An arginine sits on a helix of our target, a DNA-binding transcriptional regulator of the MarR family, offering a binder both a charged tip and a long hydrocarbon stem. Facing it is an 88-residue minibinder. All the structures and binding effects here are computed, and none has been measured.

Here is the target: MKAASRQVQFDELIHAPIRLRICASLAPLQWAEFAQLRDALEVADSVLSKHLKQLSEAGYVEVERFSKGGRSHVRVALTRNGRKAYIGHVAALRAMTDETT

And here is the starting binder: SNYLSEEEYLSFFEGDDAVFVNILVVNLVFALKEGDIEKAKRAMRKLKKIGEKYGKEQAIIEFTAFKMLNLGMKPDEKVIKRIRDLMN

That arginine is the target's R21. Along the binder's second helix, V26 and F30 lie against it and N27 hydrogen-bonds to it, while I23 nestles among target S25, L37, A40 and L41. We compare each candidate with the best design so far, which we call the reference.

Under the F30K/K74Q variant, interaction with the target is predicted to be strongly disfavoured. In the reference, binder F30 covers target L20 and R21, and binder K74, in a loop, rests against target T97. The variant cannot be placed reliably, so its contacts are unknown. A positive charge replacing the ring beside R21 is a plausible culprit, but we cannot separate the two mutations.

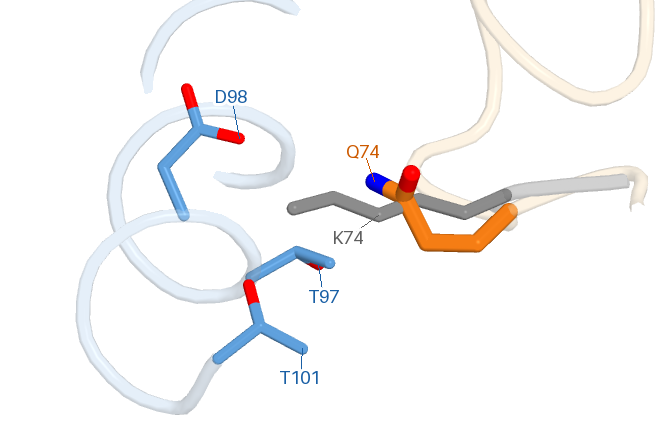
K74Q, overlaid on the earlier pose, with the old side chain gray, the new one orange and target T97, D98 and T101 blue. In every panel, a dashed line is a polar contact in that particular model; only those that persist from model to model count as bonds in the text.

The expected outcome of L86E is no real change in binding. This position, on the binder's fifth helix, makes no lasting contact with the target as either leucine or glutamate, which probably explains why the charge is tolerated. We keep the reference.

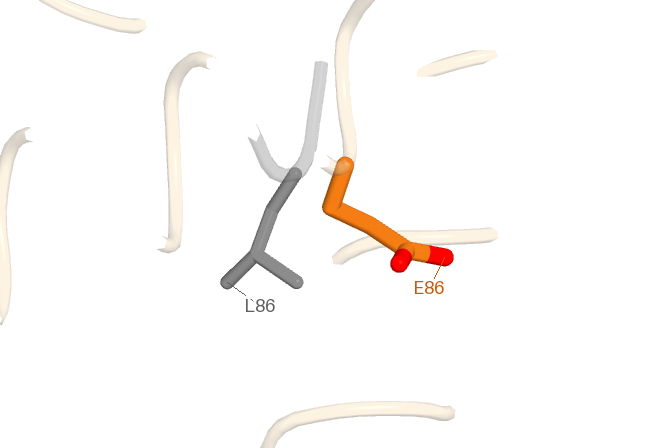
L86E, with no target residue near enough to draw.

In the D16F/N27M variant, the modelled interaction is greatly weakened. Binder D16 hydrogen-bonds to target Q36, which phenylalanine only grazes. Binder N27 hydrogen-bonds to target R21 and the backbone of A40, whereas methionine leans on target E42 instead. Binder V19 gains contact with target L29, but that apparently cannot repay the loss of polar bonds at both mutated positions.

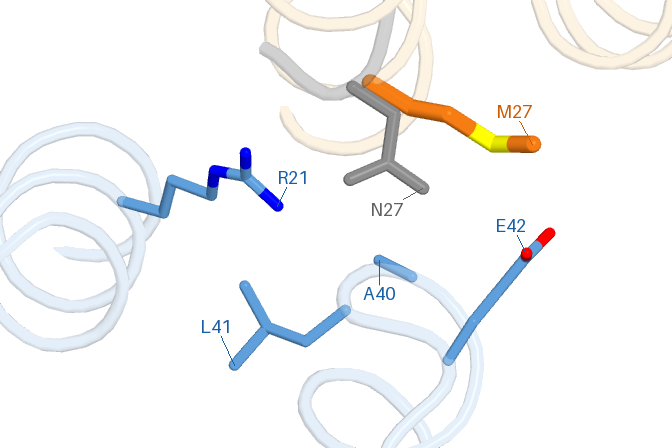
N27M beside target R21, A40, L41 and E42.

Candidate L10P, set against the target, shows essentially no change in predicted affinity. Leucine on the binder's first helix touches target P28, and with proline both this contact and that of binder E6 disappear. However, binder L4 now settles against target P28 and L29, perhaps compensating. The mutation is not carried forward.

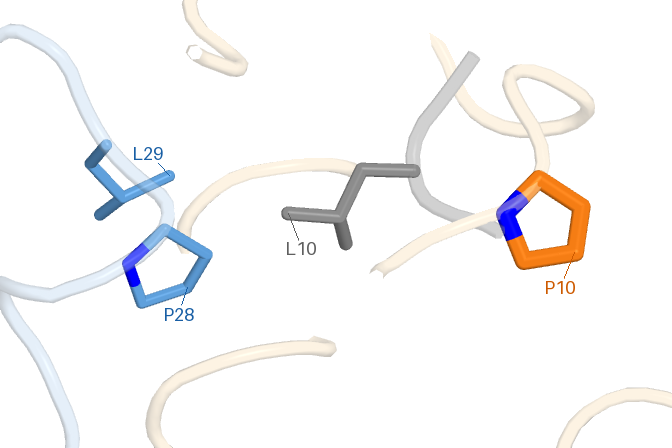
L10P with target P28 and L29.

Carrying R42Y/K74S, the binder is predicted to interact more weakly than the reference does. Binder R42, on the third helix, forms a salt bridge with target E42, which happens to share its number. Tyrosine still touches that glutamate but has no charge to pair with it. Meanwhile, the short serine at binder position 74 loses touch with target T97. Either loss could matter.

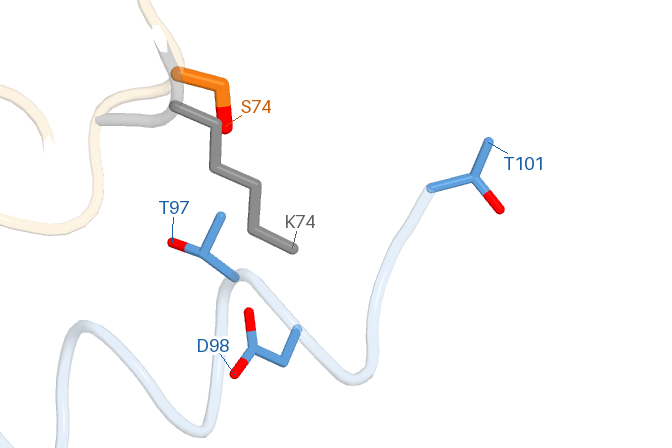
K74S with target T97, D98 and T101.

Under F30L/R42E, binding is expected to be heavily disfavoured. Leucine keeps the phenylalanine's partners, target L20 and R21, though with a smaller surface. At binder position 42, the salt bridge gives way to a glutamate beside the target's own E42. Repulsion is a likely contributor, and a new salt bridge from binder E34 to target R21 does not rescue this candidate.

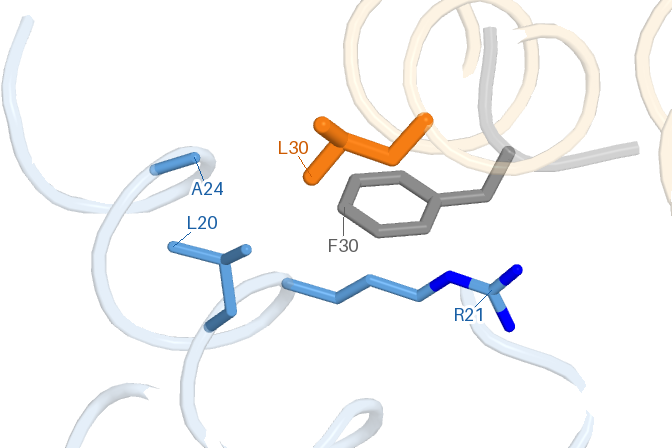
F30L against target L20, R21 and A24.

The computed outcome of V26Y is a large loss of binding. The binder's valine fits against R21 and A24 on the target helix, and with tyrosine no dependable arrangement of the complex emerges. We can infer that the helices approach too closely here to admit a large aromatic ring.

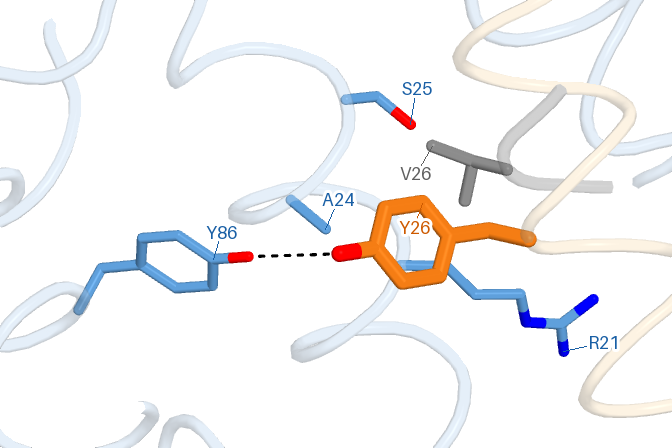
V26Y among target R21, A24, S25 and Y86.

In the N70I variant, the predicted interaction is greatly strengthened. Asparagine, on the binder's fourth helix, only brushes target Y86, V90 and R94. Isoleucine hydrogen-bonds through its backbone to R94, and neighbouring binder L71 comes to rest on target L20. Since the isoleucine side chain cannot make that bond itself, it may help by seating this stretch of helix better. This candidate becomes the reference.

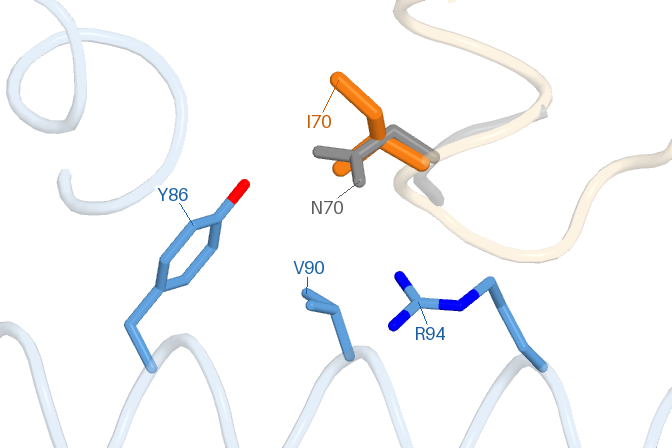
N70I facing target Y86, V90 and R94.

Candidate I70M, modelled against the target, shows a loss in affinity. Methionine retains the backbone hydrogen bond to target R94, so that bond is not the whole story. What disappears is a salt bridge that the reference makes between binder K74 and target D98. Perhaps flexible methionine positions the adjoining loop less well than branched isoleucine.

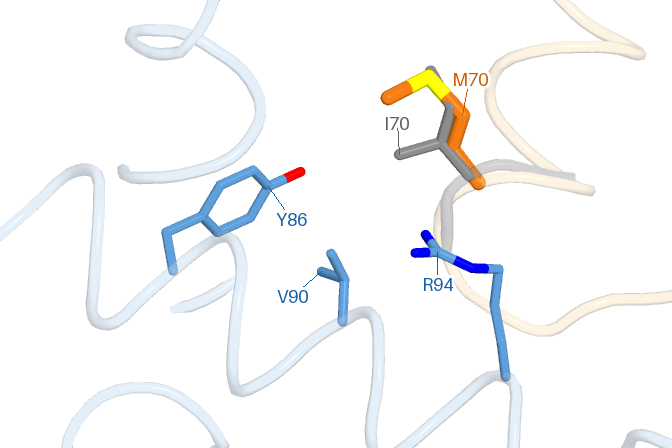
I70M facing target Y86, V90 and R94.

Carrying V26L/I70Q, the binder forms a far weaker predicted interaction than the reference. Leucine touches target A24 and S25, giving up valine's contact with R21. Glutamine loses the backbone bond and merely skims target V90 and R94. Binder F20, I23 and K74 also shed contacts, suggesting a broader shift that we cannot assign to either mutation alone.

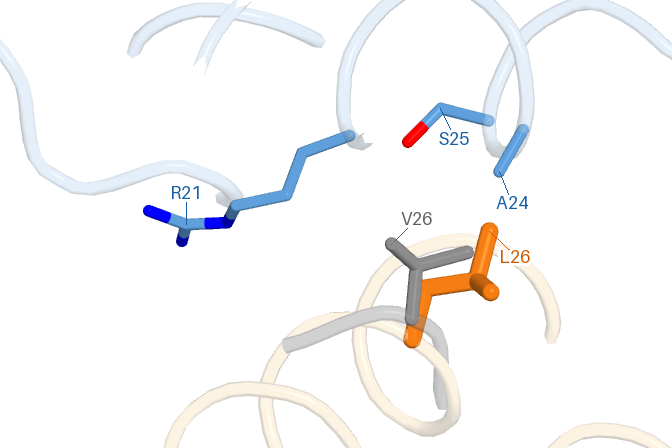
V26L beside target R21, A24 and S25.

Under L69Q, interaction with the target is computed to be disfavoured. Both side chains scarcely reach target R94, so direct contact explains little. Nearby, though, binder L71 comes away from target L20, and binder K74 no longer lies against target D98. The leucine may support the shape of this region from behind.

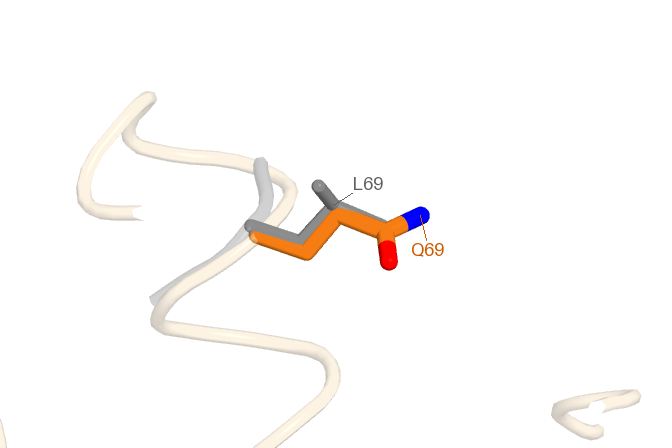
L69Q, with no target residue close enough to show.

The predicted outcome of V26A is a large loss of binding. Alanine still meets target A24 but no longer reaches R21, and binder L71 loses target L20. Recall that tyrosine also fares badly here, as does the candidate containing leucine. Together, these suggest a space suited to valine's size and branched shape.

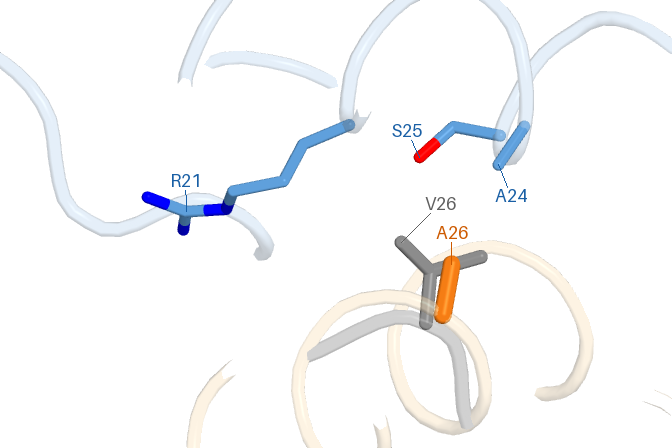
V26A beside target R21, A24 and S25.

In the K67Y variant, the modelled interaction is severely weakened. From the binder's fourth helix, lysine donates a hydrogen bond to the backbone of target A24. With tyrosine, the binder's placement becomes uncertain. A rigid ring probably cannot follow the path that a slender, flexible lysine takes to the backbone.

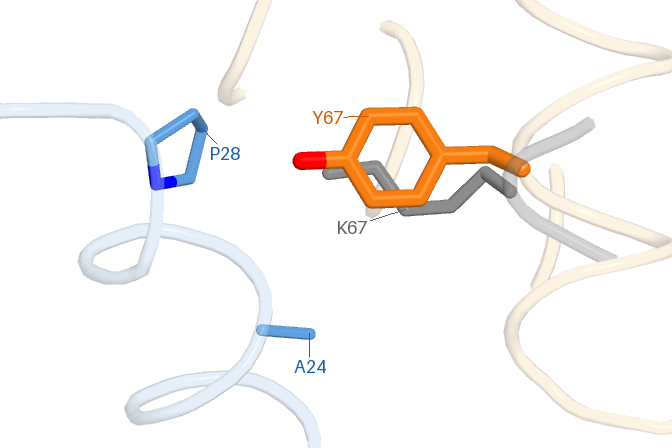
K67Y with target A24 and P28.

Candidate L10I/R42G, assessed against the target, shows a loss in expected affinity. Isoleucine preserves the contact with target P28, while glycine removes the salt bridge to target E42 and may loosen its own helix. Binder F20 gains a contact, but N27 and L71 lose packing. Once again a candidate lacking R42 falls behind, although never with that change alone.

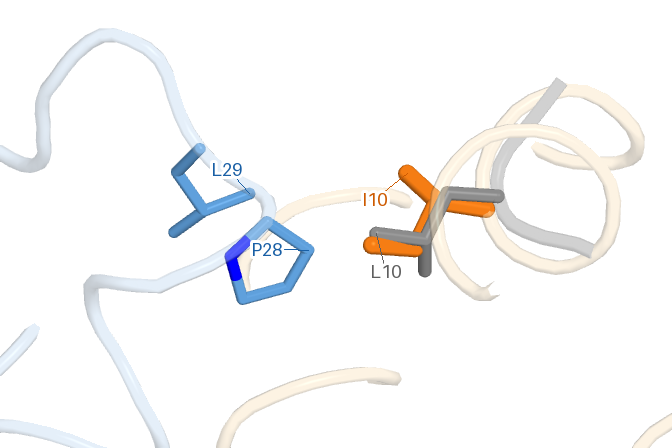
L10I with target P28 and L29.

Carrying F20I/N27T, the binder is predicted to interact more strongly than the reference does. Isoleucine gives up phenylalanine's contact with target Q36. Threonine lets go of target R21 and L41 but, unlike the earlier methionine, keeps the hydrogen bond to the backbone of A40. Binder V19 now lies against target L29 and A32, although binder D16 approaches the similarly charged target E33. Smaller side chains may let the second helix settle better, but the contacts do not fully explain the gain. Both mutations pass into the new reference.

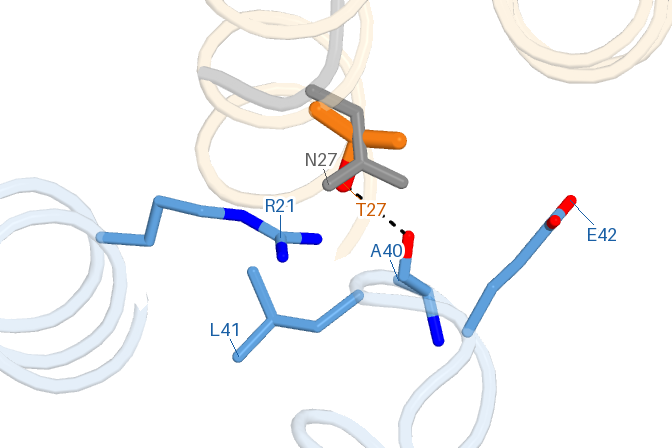
N27T beside target R21, A40, L41 and E42.

Under E62D/V79T, binding is expected to be essentially unaffected. These positions, on the binder's fourth and fifth helices, have no persistent target contact before or after mutation. Shortening an acid and adding a hydroxyl there seem to matter little, and the reference stands.

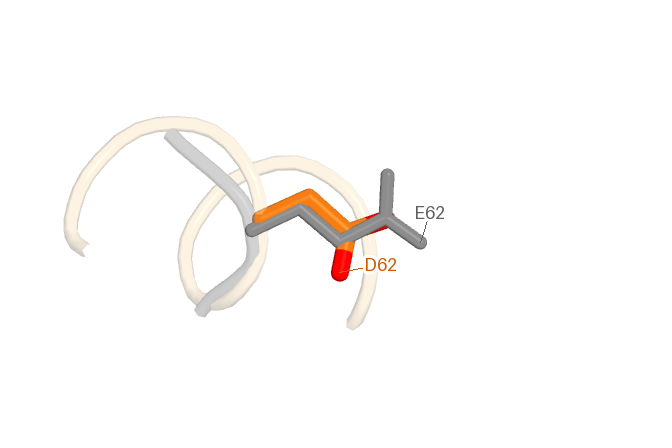
E62D, with no target residue within drawing range.

The best design overall therefore carries F20I/N27T/N70I. It is predicted to bind far better than the start, and its interface is modelled with confidence.

Here is its sequence: SNYLSEEEYLSFFEGDDAVIVNILVVTLVFALKEGDIEKAKRAMRKLKKIGEKYGKEQAIIEFTAFKMLILGMKPDEKVIKRIRDLMN

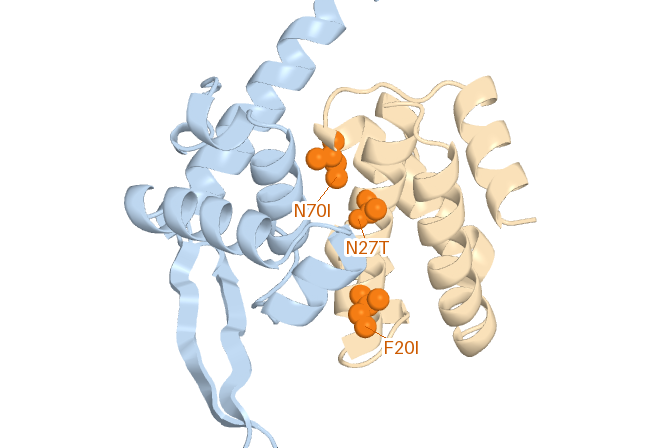
The whole final complex, with the target pale blue, the binder pale orange and the side chains that differ from the start as orange spheres.

So what does this target want from a binder? The predictions favour a hydrophobic face on the binder's second helix, with V19 against target L29 and A32, I23 among target L37, A40 and L41, and F30 over target L20 and R21. On that face, position 26 does best with compact, branched valine. At binder position 27 they favour a small polar side chain that bonds to the backbone of target A40, with threonine doing best in company with I20.

On the binder's fourth helix, they favour lysine at 67 to reach the backbone of target A24, leucine at 69 for apparent support, and isoleucine at 70 beside target R94. Around this core, the preferred design pairs positive side chains with the target's acids, binder R42 with E42 and binder K74 with D98.

The predictions argue against enlarging or shrinking binder V26 and against a ring at 67. Less certainly, because the evidence comes from paired mutations, they argue against placing like charges beside target R21 or E42, and against trading the hydrogen bonds of binder positions 16 and 27 for hydrophobic bulk.